The target was an archaeal transcriptional regulator of the ArsR family, possibly a single domain of the full protein, and the binder was a helical minibinder of 67 residues. All structures and binding outcomes here came from computation, and none was measured.

Target sequence: MNRIKVINEPSELVPMLRAVDTPIKREVLKEVTLEWKTADEIEKKFGPEGREATIFFEKMKLVETRWLSTNGQYPEKSYHTYYTSFSINAQWPVYEISDVLAAAMMPEDEYAEVENKILEQIGSTGKFSGDVAEALGLSSTMLKSLVRRSVKMDYRGHKIEPIKEE

Starting binder: SSEIEEAAEFIKEDGEQNSLFGRLLLIYVALRSGMSRDEIEEVLSRYFDEDDVEEILAIVDEFFRRR

In silico complex, binder last:
Amino acid sequence: MNRIKVINEPSELVPMLRAVDTPIKREVLKEVTLEWKTADEIEKKFGPEGREATIFFEKMKLVETRWLSTNGQYPEKSYHTYYTSFSINAQWPVYEISDVLAAAMMPEDEYAEVENKILEQIGSTGKFSGDVAEALGLSSTMLKSLVRRSVKMDYRGHKIEPIKEE
Amino acid sequence: SSEIEEAAEFIKEDGEQNSLFGRLLLIYVALRSGMSRDEIEEVLSRYFDEDDVEEILAIVDEFFRRR
Repeated sequence: MNRIKVINEPSELVPMLRAVDTPIKREVLKEVTLEWKTADEIEKKFGPEGREATIFFEKMKLVETRWLSTNGQYPEKSYHTYYTSFSINAQWPVYEISDVLAAAMMPEDEYAEVENKILEQIGSTGKFSGDVAEALGLSSTMLKSLVRRSVKMDYRGHKIEPIKEE
Repeated sequence: SSEIEEAAEFIKEDGEQNSLFGRLLLIYVALRSGMSRDEIEEVLSRYFDEDDVEEILAIVDEFFRRR
């Protein structure tokens, strides 16, 4: 059965690029596309970076999970890719694509600073995306791209809200 | 081999060589590796024809213009 993710706006490219931006991530993604694998199986084959990649894929909703239990043993979570393909059906202005690339590749220390500024803007209850963009002097595409990179916040409609619990 | 060569092989094997996503992944890896515009053009010329390289470089040029 084909599960196709349709990409309708350019900021959605950010997690896709980051999902395959290292050799380890590319290999783990192939592994969990072929069959269900536990985090321990992935770490045994690829090391701790492989386990980290699996957790990242779950947080970005690129994998589905199911629990495996063995007779009298500790139950383990296993992972498999959710989508079989992505359909990108758009032409976007080069300046929007430039924002996507800039947000996706922003160095971690610089990203942490801007991520914290966005978190300060939205508070505990969230804030409309347009108001956050205005307050921080960011283009719509840049703000969306920075939010799509974060594991700490997400969109609900036109509002950016913090992700509770982790 | 180089990280960009590994990424190029990945998109070729995945069938994304001519897609926007495949081109963006190559640009992303090249920029993260600290490549200059001229270095990017040289590498892309190995994988794409002149017209395609020009289209890809428009994105690279916009990136450097705004940074």

The site was mostly helical. One side held the target's Met16, Leu17, Val20, Asp21 and Arg26, and the other ran from Val94 to Met105, with Ile88, Ala90 and Trp92 nearby. The binder faced it with helices 1, 2 and 4. Each variant was built on and compared with the template, meaning the best design so far, which stayed in place unless a variant improved on it.

The first variant changed phenylalanine 21 to methionine and arginine 32 to lysine, and predicted binding was weaker. On binder helix 2, Phe21 had rested against the target's Met16, Leu17, Val20 and Ile88, whereas methionine reached only Met16 and Leu17. Lys32 kept the salt bridge to the target's Asp21 but lost arginine's hydrogen bond to that residue's backbone. Either loss could have mattered.

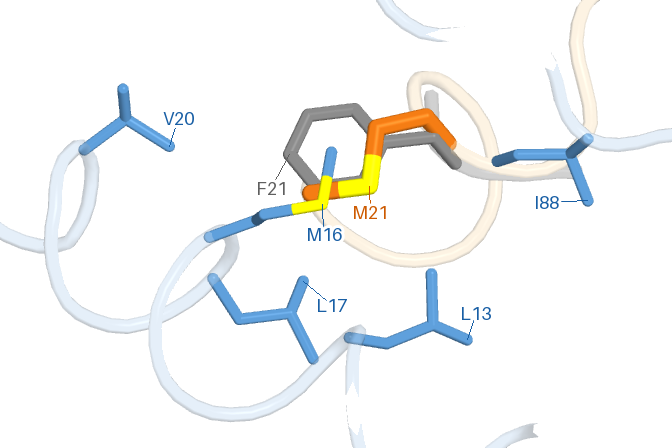
Phenylalanine 21 to methionine, with the old side chain in gray, the new one in orange, and target residues Leu13, Met16, Leu17, Val20 and Ile88 in blue. Throughout, dashed lines are the polar contacts of just the one model drawn; the text counts only contacts that most of the models share.

Changing glutamate 62 to aspartate, on helix 4, left predicted binding about the same. The shorter acid still lay against the target's Val94, Tyr95 and Ser98 and added a hydrogen bond to Ser98. Elsewhere, binder Phe21 lost touch with the target's Ile88, and the new bond brought no net benefit.

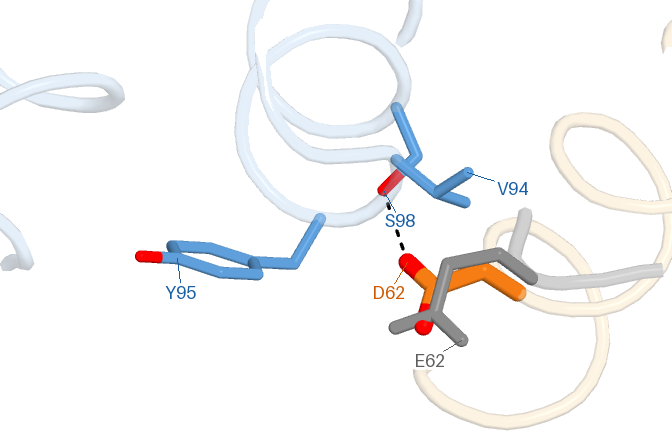
Glutamate 62 to aspartate, beside the target's Val94, Tyr95 and Ser98.

Alanine 7 to tryptophan with tyrosine 28 to asparagine had a strongly negative predicted effect. Trp7 gained contact with the target's Arg26. Tyr28, on helix 2, had lain against the target's Asp21, Leu101, Ala104 and Met105, hydrogen bonding to Asp21 and the Ala104 backbone, while asparagine only grazed the site. A short polar side chain probably could not fill this space, though the tryptophan may have shared the blame.

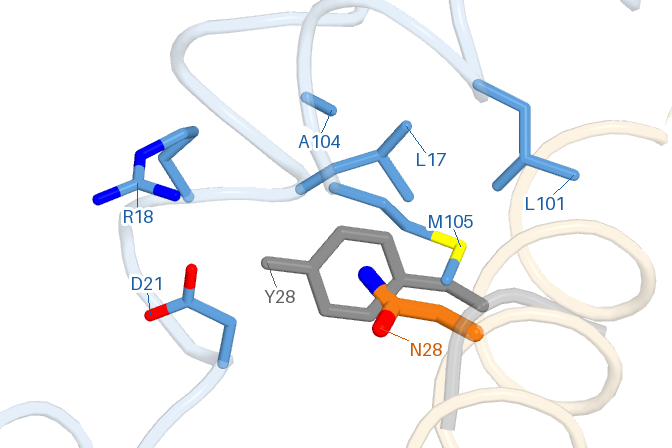
Tyrosine 28 to asparagine, with target residues including Asp21, Leu101, Ala104 and Met105.

Glutamate 3 to glutamine and phenylalanine 10 to valine, both on helix 1, were together predicted to diminish binding. Glu3 had hardly touched the target, but Phe10 had covered its Val20, Arg26 and Lys30. Neither replacement held a steady contact, suggesting that valine was too short to reach this patch.

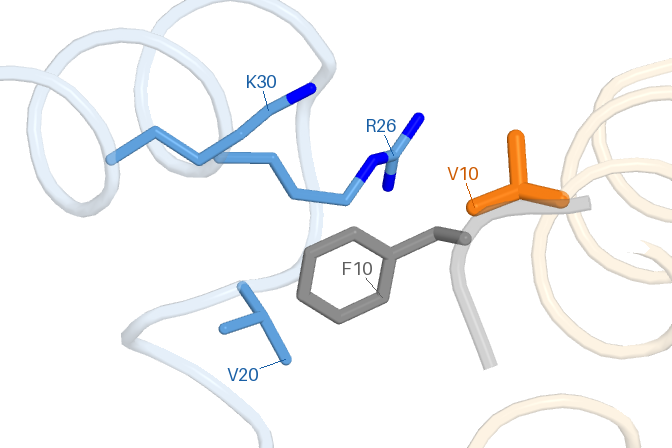
Phenylalanine 10 to valine, near the target's Val20, Arg26 and Lys30.

Glutamate 62 to aspartate was then paired with phenylalanine 63 to tyrosine, and the predicted effect was neutral. Asp62 again bonded to the target's Ser98. Tyr63 sat against the target's Ala102 and Met105 as phenylalanine had, its hydroxyl finding no partner.

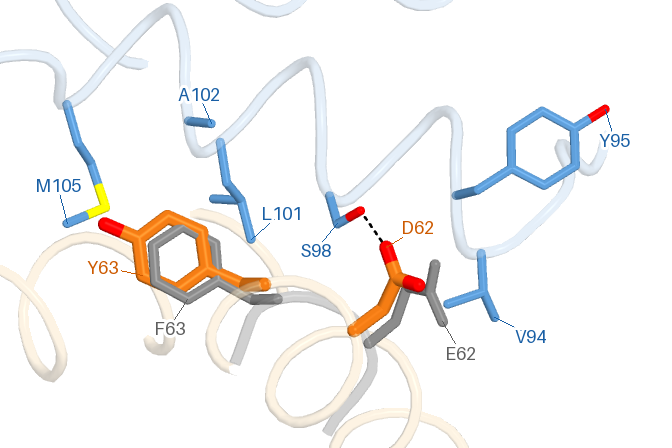
Glutamate 62 to aspartate and phenylalanine 63 to tyrosine, with target residues including Ser98, Ala102 and Met105.

With tyrosine 28 to leucine and arginine 32 to glutamine, predicted binding was much weaker. The binder could not be placed with confidence, so its new contacts were unknown. The substitutions removed both side chains that had hydrogen bonded to the target's Asp21, along with the charge that paired with it, which plausibly left this part of helix 2 unanchored.

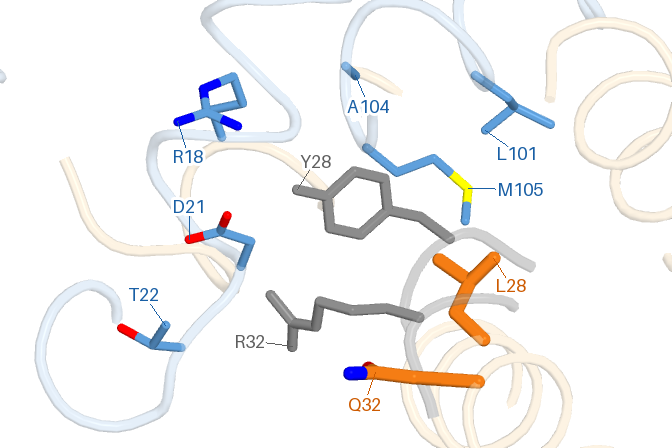
Tyrosine 28 to leucine and arginine 32 to glutamine, laid onto the template's pose near the target's Asp21, Leu101, Ala104 and Met105.

Isoleucine 59 to leucine with arginine 66 to histidine made little difference to predicted binding. Leu59 kept isoleucine's contacts with the target's Val94 and Ile97. His66 gave up a salt bridge to the target's Asp99 and a hydrogen bond to the Tyr95 backbone, so these links at the end of helix 4 appeared dispensable.

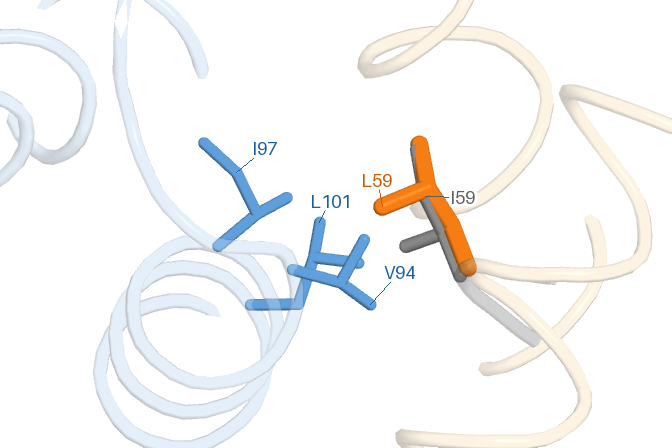
Isoleucine 59 to leucine, beside the target's Val94, Ile97 and Leu101.

Leucine 20 to serine together with phenylalanine 21 to glutamate was predicted to diminish binding sharply, and no reliable bound arrangement emerged. Leu20 had touched the target's Trp92, and Phe21 had occupied the hydrophobic patch around Leu17. Burying a carboxylate there would be costly, and serine offered little nonpolar surface in compensation.

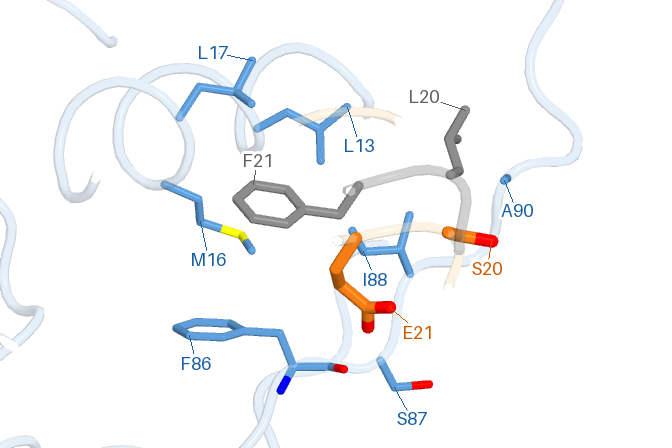
Leucine 20 to serine and phenylalanine 21 to glutamate, with target residues including Met16, Leu17, Ile88 and Ala90.

Isoleucine 59 to valine, on its own, had a positive predicted effect. Valine preserved the contacts with the target's Val94 and Ile97, and the neighboring binder residue Ala58 now met Val94 too. Losing one carbon may have let helix 4 settle closer. This variant became the template.

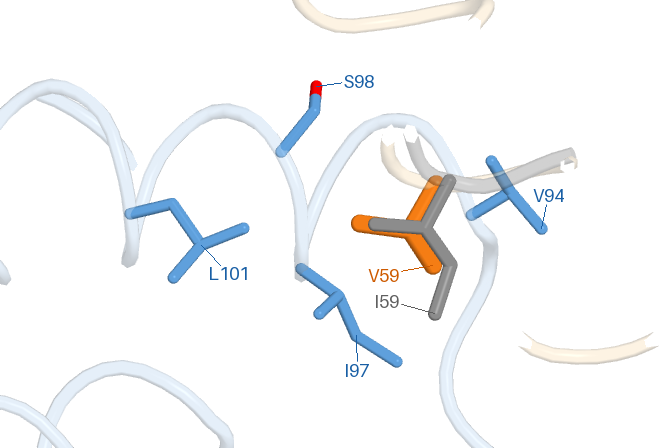
Isoleucine 59 to valine, with the target's Val94, Ile97, Ser98 and Leu101.

For leucine 24 to methionine with leucine 25 to lysine, the predicted effect was strongly negative. Met24 kept the target's Ile97 and traded Leu101 for Leu13, Leu17 and Val100. Lys25 still lay on the target's Leu17 and Val20, but brought a charge to that nonpolar surface. Binder Phe21 lost both of those residues, and binder Arg32 lost its salt bridge, suggesting that the pair disturbed the seating of helix 2.

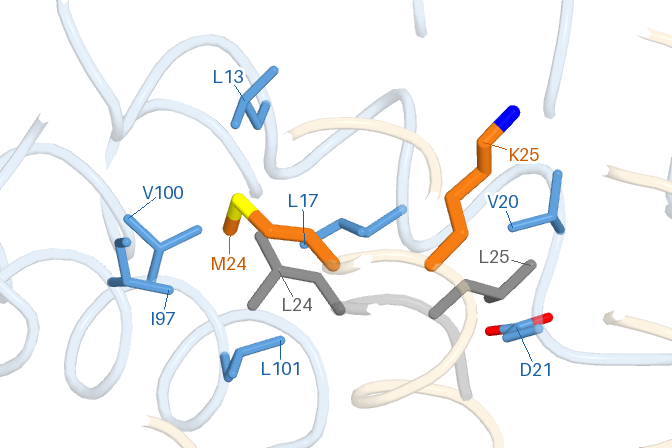
Leucine 24 to methionine and leucine 25 to lysine, with target residues including Leu17, Val20, Ile97 and Leu101.

Phenylalanine 10 to tryptophan, combined with glutamate 62 to aspartate, was predicted to boost binding. Trp10 covered the target's Val20 and Arg26, though no longer Lys30, and Asp62 made its hydrogen bond to Ser98. Since aspartate alone had been neutral on an earlier template, tryptophan was the likelier contributor, perhaps because its broad ring suited the flat face of the arginine. Both substitutions entered the template.

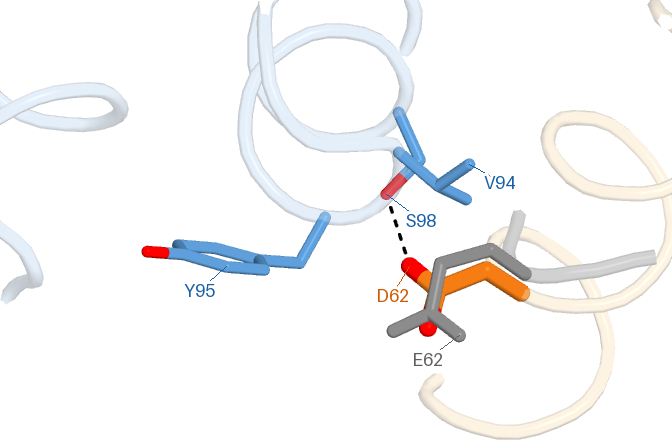
Glutamate 62 to aspartate, facing the target's Val94, Tyr95 and Ser98.

Predicted binding was stronger with aspartate 14 to glutamate and leucine 20 to phenylalanine. Binder position 14 had no steady target contact in either form. Leu20 had by now only brushed the target's Trp92, whereas Phe20 settled against Ala90 and Ile97. Binder Leu24 and Tyr28 also gained the target's Leu17, and binder Ile27 gained Leu101. Fuller hydrophobic packing along helix 2 was the likely explanation, although the substitutions were not separated. Both were carried forward.

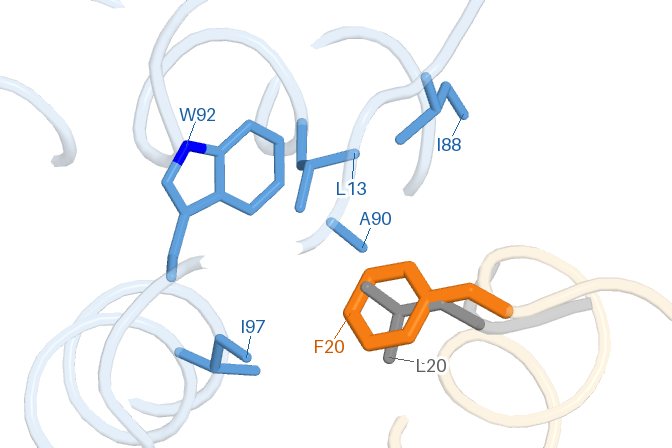
Leucine 20 to phenylalanine, among the target's Leu13, Ile88, Ala90, Trp92 and Ile97.

Tyrosine 28 to methionine with valine 29 to isoleucine left predicted binding essentially unchanged. Met28 lost both of tyrosine's hydrogen bonds but retained the target's Leu17, Asp21, Ala104 and Met105 and added Leu101. Ile29 only skimmed the target. Set beside the asparagine and leucine variants, this suggested that long nonpolar reach at position 28 could stand in for the hydroxyl, at least with binder Arg32 present.

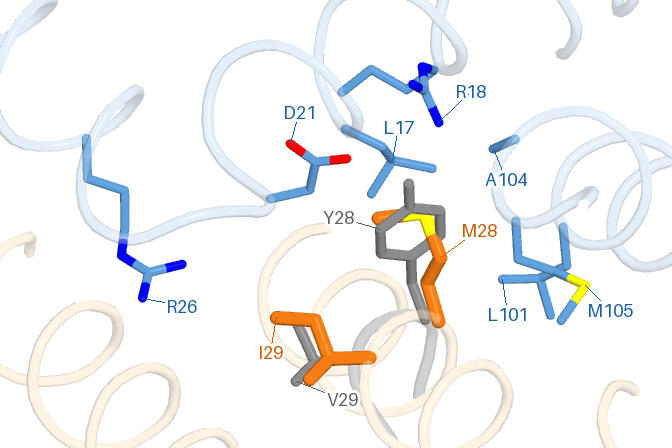
Tyrosine 28 to methionine and valine 29 to isoleucine, with target residues including Leu17, Asp21, Leu101 and Met105.

The predicted effect of isoleucine 27 to valine with valine 59 to isoleucine was negligible. Val27 drew back from the target's Leu101, and Ile59 kept Val94, Ile97 and Ser98 while binder Ala58 lost Val94. The contacts did not explain why reversing the earlier substitution cost nothing here, so valine's advantage may have depended on context.

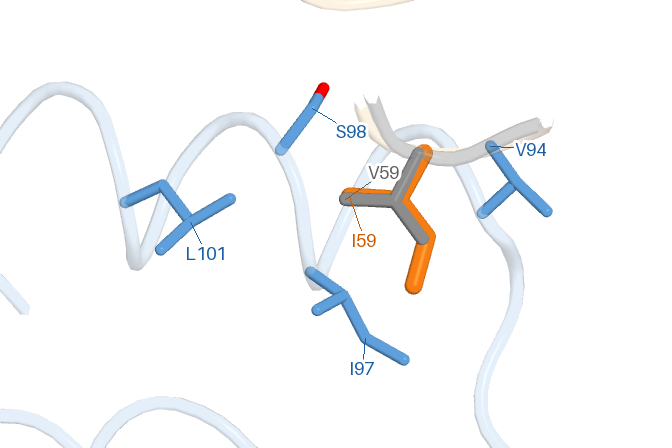
Valine 59 to isoleucine, beside the target's Val94, Ile97, Ser98 and Leu101.

Phenylalanine 20 to histidine and arginine 32 to asparagine gave far weaker predicted binding. His20 hydrogen bonded to the backbone of the target's Ala90 but lost Ile97. Asn32 touched the target's Met105 and abandoned Asp21, and binder Leu24 and Leu31 both came away from Leu101. The new hydrogen bond apparently could not repay the lost packing and charge pairing.

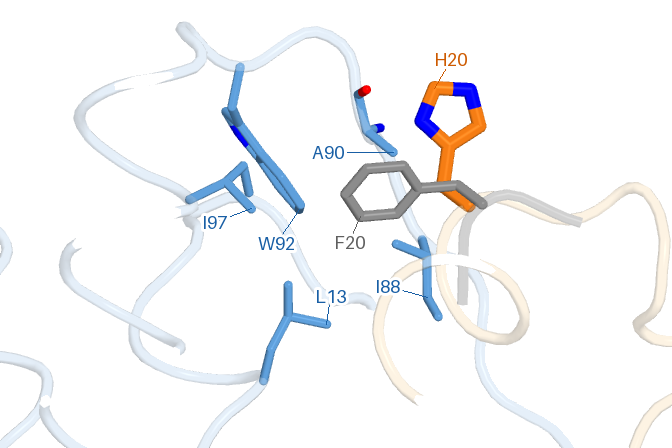
Phenylalanine 20 to histidine, among the target's Leu13, Ile88, Ala90, Trp92 and Ile97.

Valine 59 to serine with arginine 66 to serine had a negative predicted effect. Ser59 made no lasting contact where valine had met the target's Val94, Ile97 and Ser98. Ser66 kept a hydrogen bond to Ser98 but lost the links to Tyr95 and Asp99. Because histidine had been tolerated at position 66, the missing hydrophobic contact at 59 seemed the likelier cause.

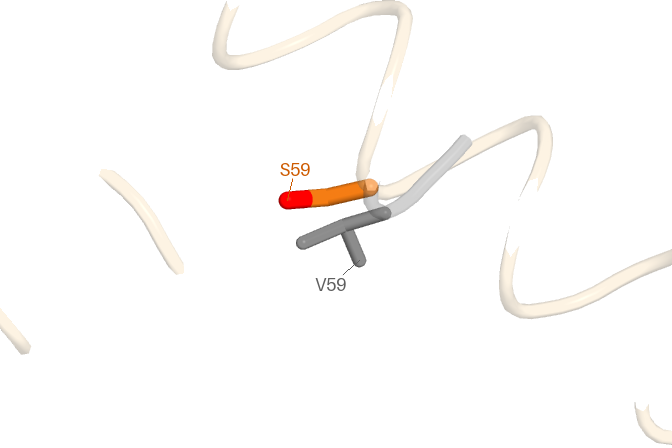
Valine 59 to serine, with the old binder laid onto the new pose and no target residue close enough to draw.

Glutamate 6 to aspartate and isoleucine 27 to glutamine were jointly predicted to diminish binding. Either acid at position 6 only grazed the target's Pro23 and Arg26. Gln27 largely lost the target's Leu101, and although binder Phe20 gained contacts, binder Leu31 lost Met105. Valine at 27 had also loosened from Leu101 without an evident penalty, so glutamine's polarity may have mattered more than that contact.

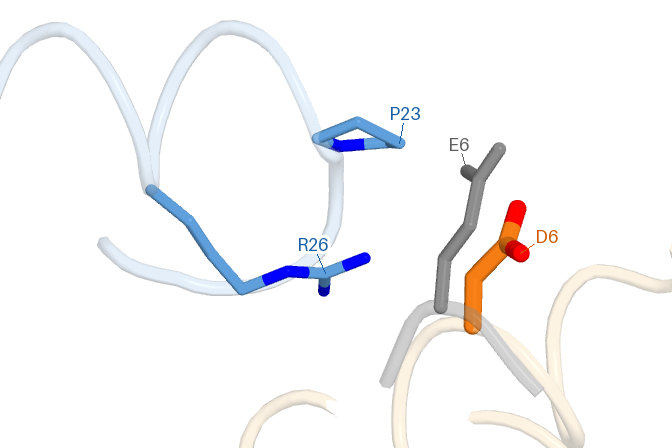
Glutamate 6 to aspartate, near the target's Pro23 and Arg26.

Valine 59 to phenylalanine with arginine 66 to lysine also gave weaker predicted binding. Lys66 reproduced arginine's hydrogen bonds and salt bridge. Phe59 kept the target's Val94 and Ile97 but not Ser98, while binder Ala58 lost Val94 and binder Arg67 lost Ala102. The bulky ring probably held helix 4 away from the target.

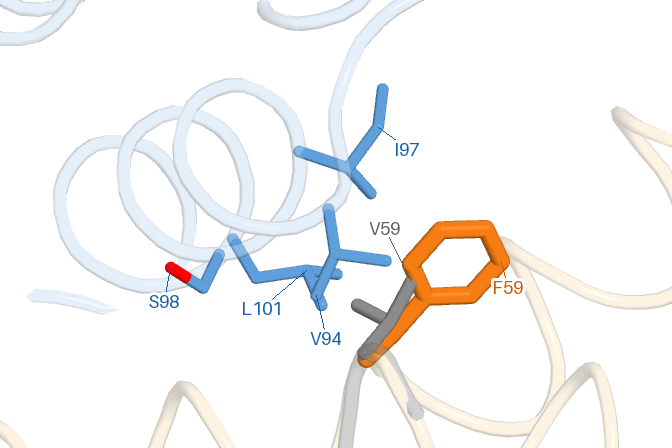
Valine 59 to phenylalanine, with the target's Val94, Ile97, Ser98 and Leu101.

The best design overall carried phenylalanine 10 to tryptophan, aspartate 14 to glutamate, leucine 20 to phenylalanine, isoleucine 59 to valine and glutamate 62 to aspartate. Its predicted binding was much stronger than that of the starting binder, and its interface was modelled with confidence.

Final binder: SSEIEEAAEWIKEEGEQNSFFGRLLLIYVALRSGMSRDEIEEVLSRYFDEDDVEEILAVVDDFFRRR

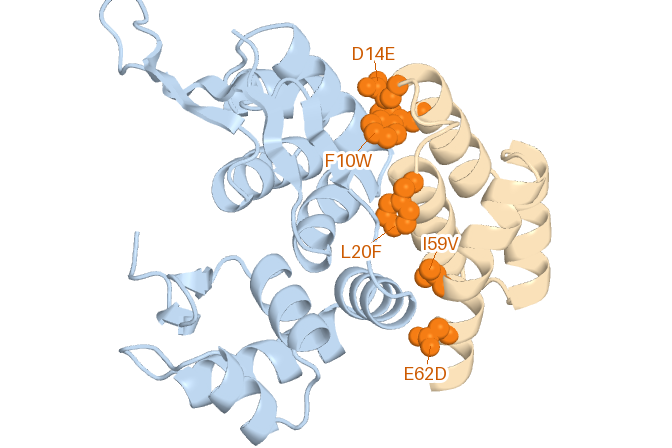
The whole final complex, with the target in pale blue, the binder in pale orange and the side chains that differ from the start as orange spheres.

Taken together, and allowing that most substitutions came in pairs, the predictions favored a hydrophobic face on binder helix 2. It had phenylalanines at 20 and 21, leucines at 24 and 25 and a nonpolar residue at 27, covering the target from Leu17 and Val20 across to Ala90, Ile97 and Leu101. Binder position 28 called for a long side chain, tyrosine or methionine, reaching Ala104 and Met105, with arginine at 32 to pair with the target's Asp21. On either flank, the predictions favored a large aromatic at binder position 10 against Val20 and Arg26, and a compact aliphatic residue such as valine at 59 against Val94 and Ile97. Binder positions 62, 63 and 66 tolerated some change. The things to avoid were polar or charged residues on the hydrophobic face, short side chains at 10 and 28, loss of the arginine at 32, and either serine or a bulky ring at 59.